# Minibinder variants against a phosphoribosyl transferase domain

The target is a phosphoribosyl transferase domain-containing protein from Pseudomonadota.

Target sequence: MTNLFIQQRFQMHSGGFSDFKIECDALSQSDLDTLAFLISRKFTFGGVYGIPRGGVALQKALEKYITPESKTFLLVDDVFTTGGSMFEARDKILDDITQQGFSKLQGVVLFARGETPDWIQPVLHLEPLFWQND

Starting binder sequence: NIEILKLKKAIIDFYYLIIDNYKYLKKKVDDDDDVDANKEGIKSFFKLFKKVKDDAMPVITQLSIDDYKAKN

The two are predicted to dock like this:
Amino acid sequence: MTNLFIQQRFQMHSGGFSDFKIECDALSQSDLDTLAFLISRKFTFGGVYGIPRGGVALQKALEKYITPESKTFLLVDDVFTTGGSMFEARDKILDDITQQGFSKLQGVVLFARGETPDWIQPVLHLEPLFWQND
Amino acid sequence: NIEILKLKKAIIDFYYLIIDNYKYLKKKVDDDDDVDANKEGIKSFFKLFKKVKDDAMPVITQLSIDDYKAKN
């Protein structure tokens, strides 16, 4: 069973209900490599961390695009609902990446099911604002 | 009802994301000696779009049926 979207009513972390689940395990390595290429066209970064477990494969696909001179550190995950995991990970790593010389933390998720804060950019936003210029 | 709209919008948004990157890769193929790598990149973009579309359409269809039944 390898469908990216599964019809299933469930309660999201936000407390709202959804009628479908996003199953990012359905994405092949080739799909992740393509998504990583798309991310690399938007962002230059000197390091990347994927939030376990959903972000790990994306992190690995992104590693070939690391530009050591960049002061941007990338934090990645597969699905954003409320961002709890991303905020928690940011809080845990911020001092370490600052000591390593990074000056900017940029979040990226493959799918967002709600509005993201300015520092997190989705590849696909189920609300309308992927790759915002404004 | 709103969930159907969200999935349809995700497909449309992803199509435009692919088109924007396809135009970039097509221009590189015209100007670059690494034609085979760029052709493979274009193929993987459309493969990814096809995956997103094909996996979303059955859910969109079933949600549309469920929504119709709920109104009748």

All structures and outcomes here are model predictions, and none is an experimental measurement.

## 1. Gly41→Met

With Gly41→Met in binder helix 2, predicted affinity is much higher than for the starting design. Glycine makes no steady contact with the target, whereas methionine lies against Thr34 and Phe37 on a target helix. The gain probably comes from a long, flexible, nonpolar side chain covering surface that glycine leaves bare. This variant becomes the parent.

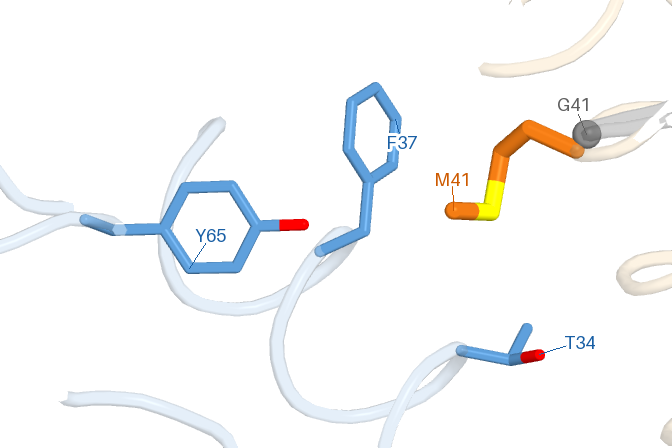
Gly41→Met near target Thr34 and Phe37, with the old side chain in gray, the new one in orange and target residues in blue. In every panel, a dashed line is a polar contact in that particular model; a bond that most other predictions lack is treated as absent in the text.

## 2. Lys6→Tyr and Leu25→Phe

The helix 1 mutations Lys6→Tyr and Leu25→Phe come out far behind the parent in the prediction. Tyr6 keeps lysine's contacts with target Glu127 and Pro128 and adds Leu126, but Phe25 only grazes target Phe37, where leucine rests firmly. Binder Met41 also loses its hold on target Thr34 and Phe37. Disturbing that patch may explain the drop, though neither mutation is tested alone. Both are discarded.

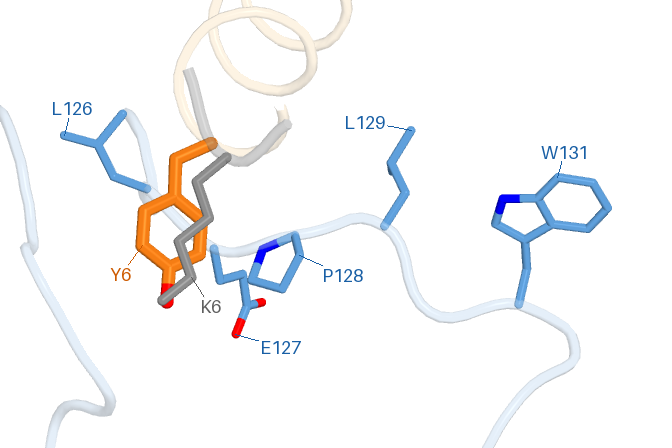
Lys6→Tyr beside target Leu126, Glu127 and Pro128.

## 3. Lys6→Arg and Phe14→Ile

Combining Lys6→Arg and Phe14→Ile in helix 1 leaves predicted affinity about the same. Arg6 forms a salt bridge with target Glu127 and a hydrogen bond to the Leu126 backbone. Meanwhile, the smaller Ile14 keeps target Leu124 but gives up phenylalanine's contacts with Leu35, Leu38 and Val123. A polar gain may be offsetting a hydrophobic loss. The parent stays.

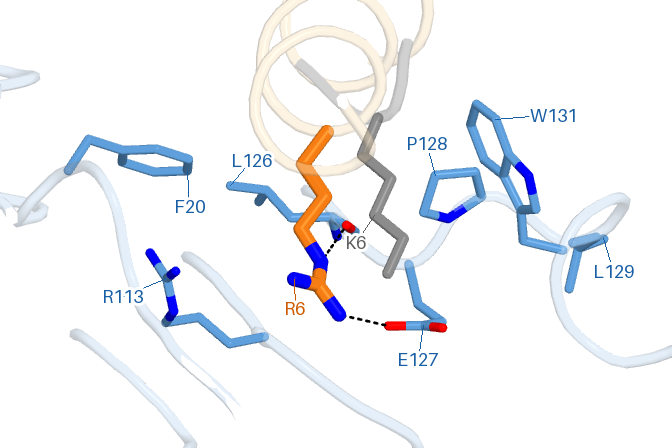
Lys6→Arg with target Phe20, Leu126, Glu127 and Pro128.

## 4. Gln62→Leu

Gln62→Leu, late in helix 2, comes out level with the parent in the prediction. Both side chains lie against target Gln7, which suggests that this contact does not need the binder's amide group. The mutation is not kept.

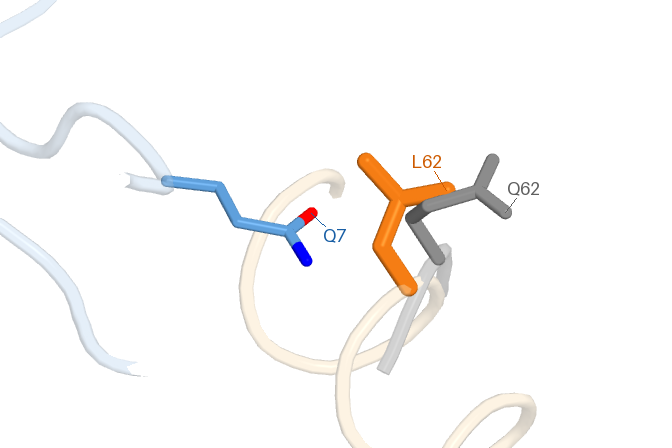
Gln62→Leu next to target Gln7.

## 5. Lys6→Gln and Ala10→Met

With Lys6→Gln and Ala10→Met in helix 1, the variant comes out ahead in the prediction. Ala10 touches only target Leu126, while Met10 reaches across a largely hydrophobic strand surface made of Phe5, Phe111, Leu124, His125 and Leu126. Gln6 hydrogen-bonds to the backbone of target Glu127 and trades contact with Pro128 for Leu126 and Leu129. Fuller burial and the new hydrogen bond could both help, and their shares cannot be separated. Both mutations join Met41 in the new parent.

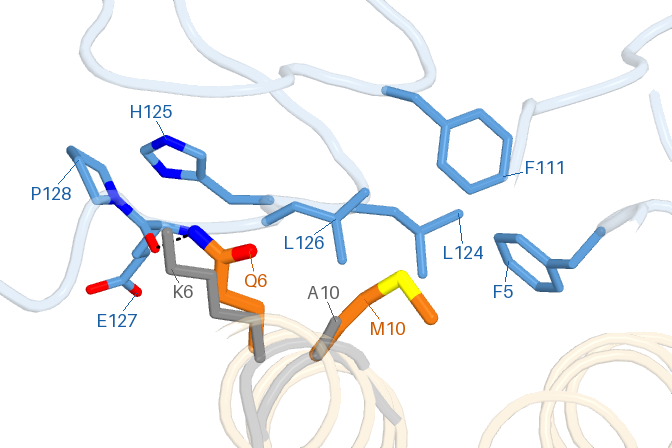
Lys6→Gln and Ala10→Met with target Phe5, Phe111 and Leu124 through Pro128.

## 6. Met10→Trp

Predicted affinity is much lower after Met10→Trp. Tryptophan occupies the same hydrophobic site, adding target Phe20 and Ile22 while losing His125. Nearby, binder Gln6 no longer rests against target Glu127, and binder Leu7 separates from target Leu126. The rigid indole may be too bulky to let helix 1 settle as it does with methionine. Met10 stays.

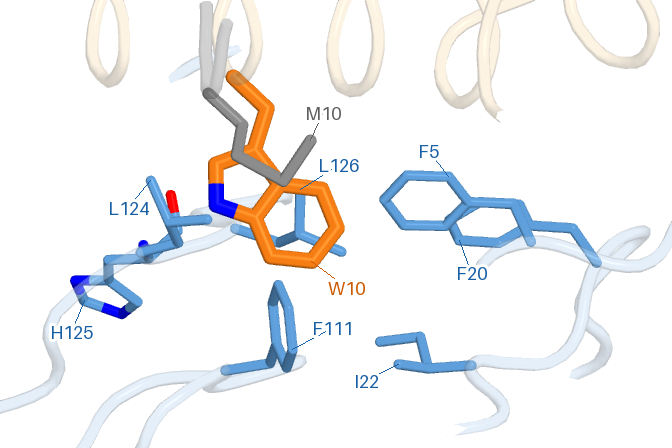
Met10→Trp among target Phe5, Phe20, Ile22, Phe111, Leu124 and Leu126.

## 7. Glu3→Arg

The charge reversal Glu3→Arg, early in helix 1, makes no real difference to predicted affinity. Glutamate forms a salt bridge with target Arg113 but sits near the like charge of Asp19. Arginine inverts this, pairing with Asp19 while approaching Arg113, and gives up the hydrogen bonds to target Ser18 and the Asp19 backbone. Either charge seems to be a compromise at this mixed site. The parent keeps Glu3.

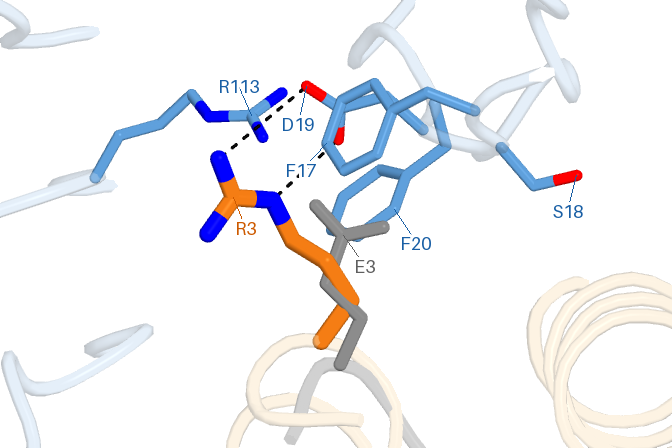
Glu3→Arg near target Ser18, Asp19, Phe20 and Arg113.

## 8. Asn21→Thr

Asn21→Thr in helix 1 comes out behind in the prediction. Asparagine touches target Leu38 and hydrogen-bonds to Arg41. Threonine keeps Leu38 and adds target Phe37, but the bond to Arg41 is gone, perhaps because the hydroxyl has less reach than the amide. The extra nonpolar contact apparently does not compensate, and Asn21 is retained.

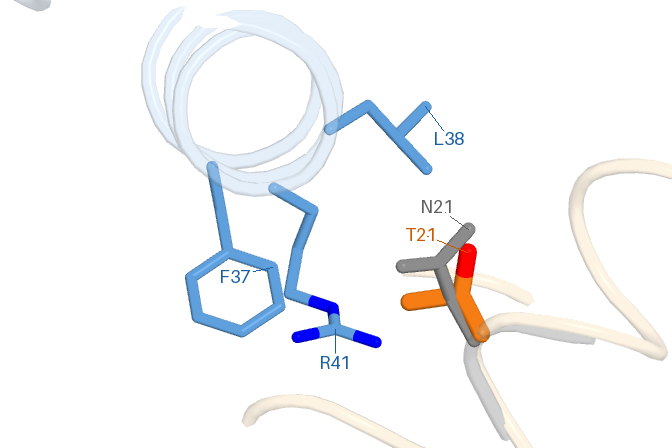
Asn21→Thr beside target Phe37, Leu38 and Arg41.

## 9. Asn21→Phe and Phe45→Tyr

For Asn21→Phe together with Phe45→Tyr, predicted affinity is far lower. Phe21 lies against target Leu38 and Arg41 but cannot make asparagine's hydrogen bond. On helix 2, Tyr45 meets the same target residues as phenylalanine, Thr34, Phe37 and Leu38, while bringing a hydroxyl to a mostly nonpolar patch. Binder Phe14 also loses target Leu38. Either mutation could be responsible, and neither is kept.

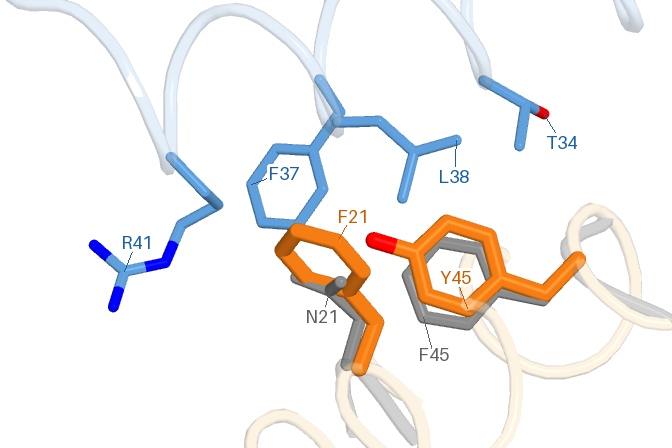
Asn21→Phe and Phe45→Tyr with target Thr34, Phe37, Leu38 and Arg41.

## 10. Ser44→Gln

The helix 2 variant Ser44→Gln roughly ties with the parent in the prediction. Glutamine preserves the contact with target Thr34 and is long enough to hydrogen-bond to Ser30. Such a bond may bring little when it replaces similar bonds to water. Ser44 remains.

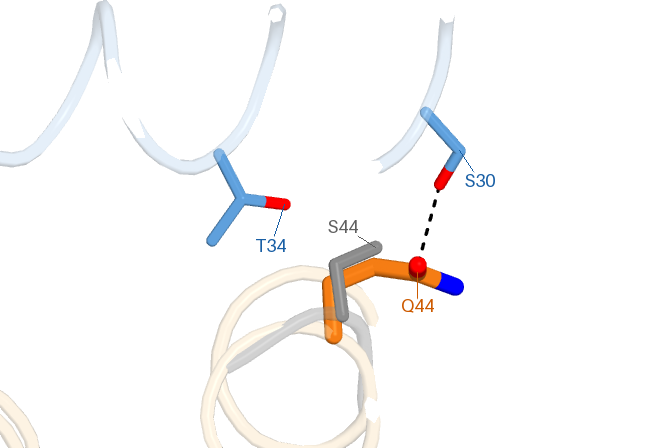
Ser44→Gln alongside target Ser30 and Thr34.

## 11. Leu17→Tyr

Predicted affinity is essentially unchanged by Leu17→Tyr in helix 1. Leucine only brushes target Val123, whereas tyrosine lies against both Val123 and Leu38 and hydrogen-bonds to the Leu38 backbone. The contacts do not explain why this brings no benefit. The parent keeps Leu17.

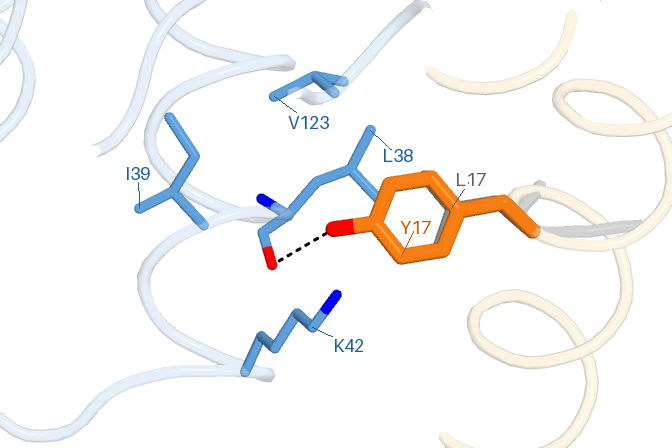
Leu17→Tyr near target Leu38, Ile39, Lys42 and Val123.

## 12. Leu5→Phe

Leu5→Phe in helix 1 comes out neither ahead nor behind in the prediction. Either hydrophobic side chain covers target Leu129, and the ring finds no further partner. Binder Gln6 loses its own contact with Leu129 at no evident net cost. The mutation is set aside.

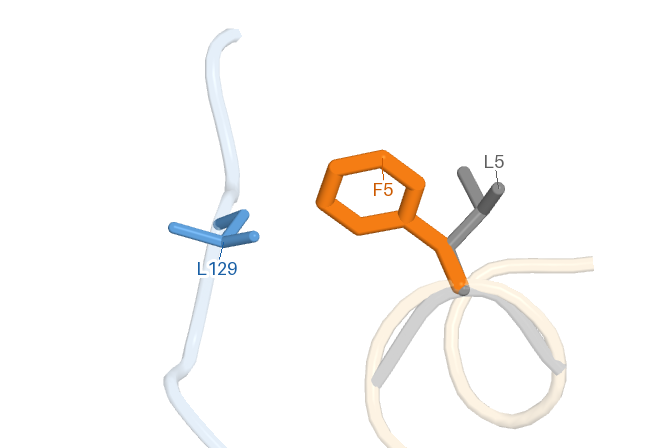
Leu5→Phe next to target Leu129.

## 13. Asp13→Gly and Met41→Leu

When Asp13→Gly is paired with Met41→Leu, predicted affinity is lower. Gly13 removes a like charge near target Glu127 but makes no steady contact, and glycine tends to destabilize helices. Binder Gln6, Leu7 and Lys9 all lose some contact around target Leu126 and Glu127. Leu41 still reaches target Phe37 but misses Thr34. A looser helix 1, the shorter reach of leucine or both may account for the result. The parent is unchanged.

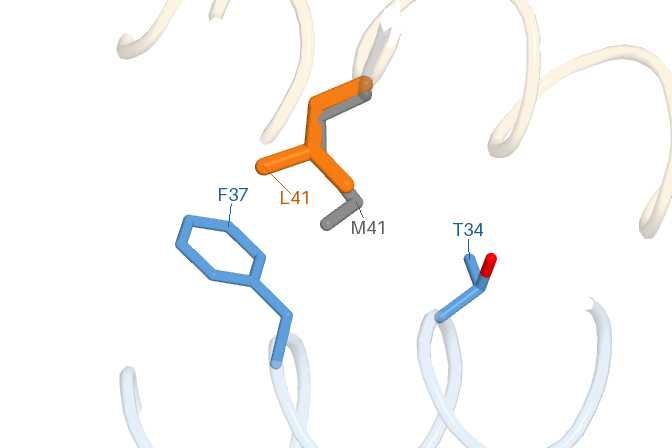
Met41→Leu with target Thr34 and Phe37.

## 14. Asn1→Arg

At the binder's N-terminus, Asn1→Arg leaves predicted affinity about where it is. Asparagine makes only glancing contact with target Asp19, and arginine finds no steady partner despite its complementary charge. Binder Glu3 loses its hydrogen bonds to target Ser18 and the Asp19 backbone, which, as in variant 7, appear dispensable. Asn1 stays.

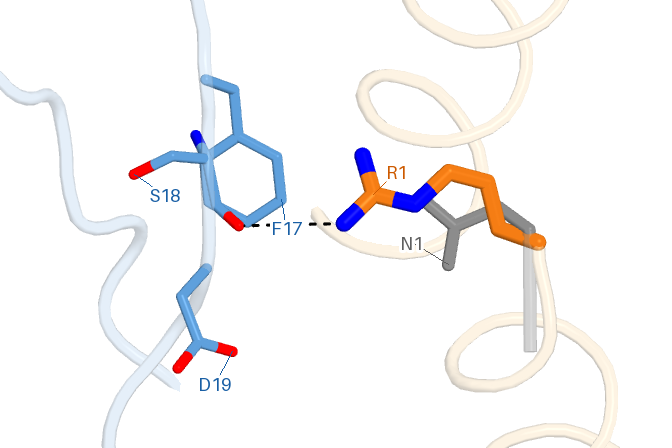
Asn1→Arg near target Phe17, Ser18 and Asp19.

## 15. Asn21→Tyr

Asn21→Tyr puts the variant far behind in the prediction. Tyrosine contacts target Leu38 and Arg41 and hydrogen-bonds to the Leu38 backbone, but like threonine and phenylalanine it lacks the bond to Arg41. Binder Met10 also loses target His125. The missing Arg41 bond is a plausible shared cause, and ring bulk may explain why tyrosine costs more than threonine. The parent retains Asn21.

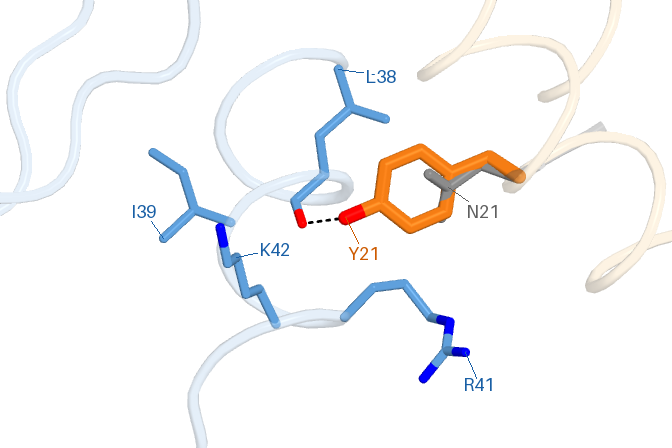
Asn21→Tyr beside target Leu38, Ile39, Arg41 and Lys42.

## 16. Leu48→Val

With Leu48→Val in helix 2, predicted affinity holds steady. Although smaller, valine meets the same target residues: Asp31, Thr34 and Leu35. Binder Phe14 shifts from target Leu38 to Leu35, possibly making up for some of the lost volume. The mutation is not carried forward.

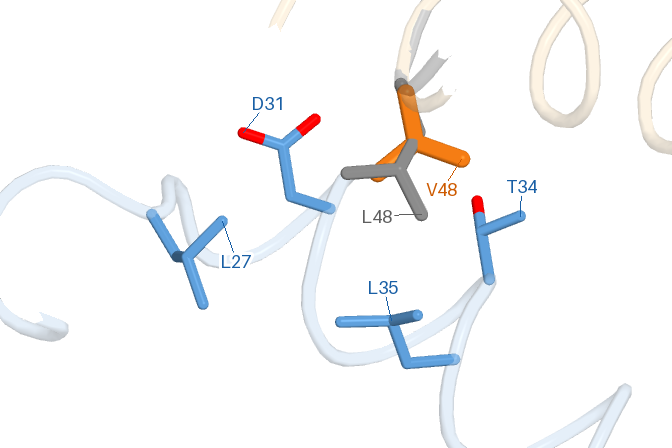
Leu48→Val with target Leu27, Asp31, Thr34 and Leu35.

## 17. Ile2→Trp and Met41→Ser

The variant carrying Ile2→Trp and Met41→Ser has much lower predicted affinity. At the start of helix 1, Trp2 contacts target Gln132 in place of Leu129. The short, polar Ser41 loses both target Thr34 and Phe37, although binder Ser44 gains a hydrogen bond to Thr34. Uncovering this patch is the likely cause, given variant 1, but a cost from Trp2 cannot be excluded. Neither mutation is kept.

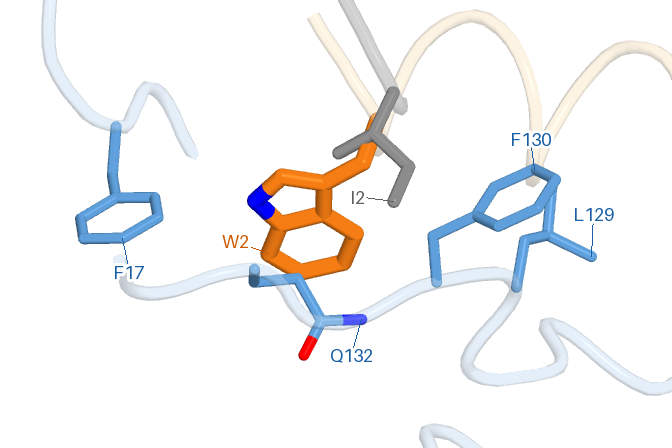
Ile2→Trp near target Phe17, Leu129, Phe130 and Gln132.

## The final design

Variant 5 is the best of the series. It carries Lys6→Gln, Ala10→Met and Gly41→Met, comes out far ahead of the starting design in the prediction, and has a confidently modelled interface.

Final binder sequence: NIEILQLKKMIIDFYYLIIDNYKYLKKKVDDDDDVDANKEMIKSFFKLFKKVKDDAMPVITQLSIDDYKAKN

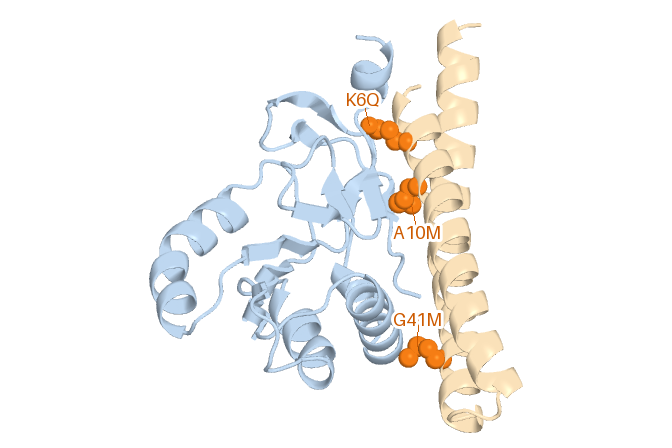
The whole final complex, with the target in pale blue, the binder in pale orange and the side chains from Lys6→Gln, Ala10→Met and Gly41→Met as orange spheres.

## What this target wants from a binder

The predictions favor a binder that covers two largely hydrophobic areas. One is the target helix bearing Thr34, Leu35, Phe37 and Leu38, met by binder Phe14, Leu25, Met41, Phe45 and Leu48. The clearest preference is for a long nonpolar side chain at binder position 41, where methionine spans target Thr34 and Phe37. Beside this patch, binder position 21 does best with asparagine, a compact amide that hydrogen-bonds to target Arg41.

The other area is the target's strand surface around Phe5, Phe20, Phe111, Leu124 and Leu126, met chiefly by binder Leu7 and Met10. Here the predictions favor flexible Met10 together with Gln6, which bonds to the backbone of target Glu127, though their benefit is seen only as a pair.

The predictions argue against tryptophan at binder position 10, threonine or tyrosine at 21, and glycine at 41. Tyr6, Gly13, Phe21, Phe25, Leu41, Ser41, Tyr45 and Trp2 also call for caution, but they fall behind only in double mutants. Binder positions 1, 3, 5, 17, 44, 48 and 62 tolerate the substitutions tried without gaining from them, even where a hydrogen bond is added.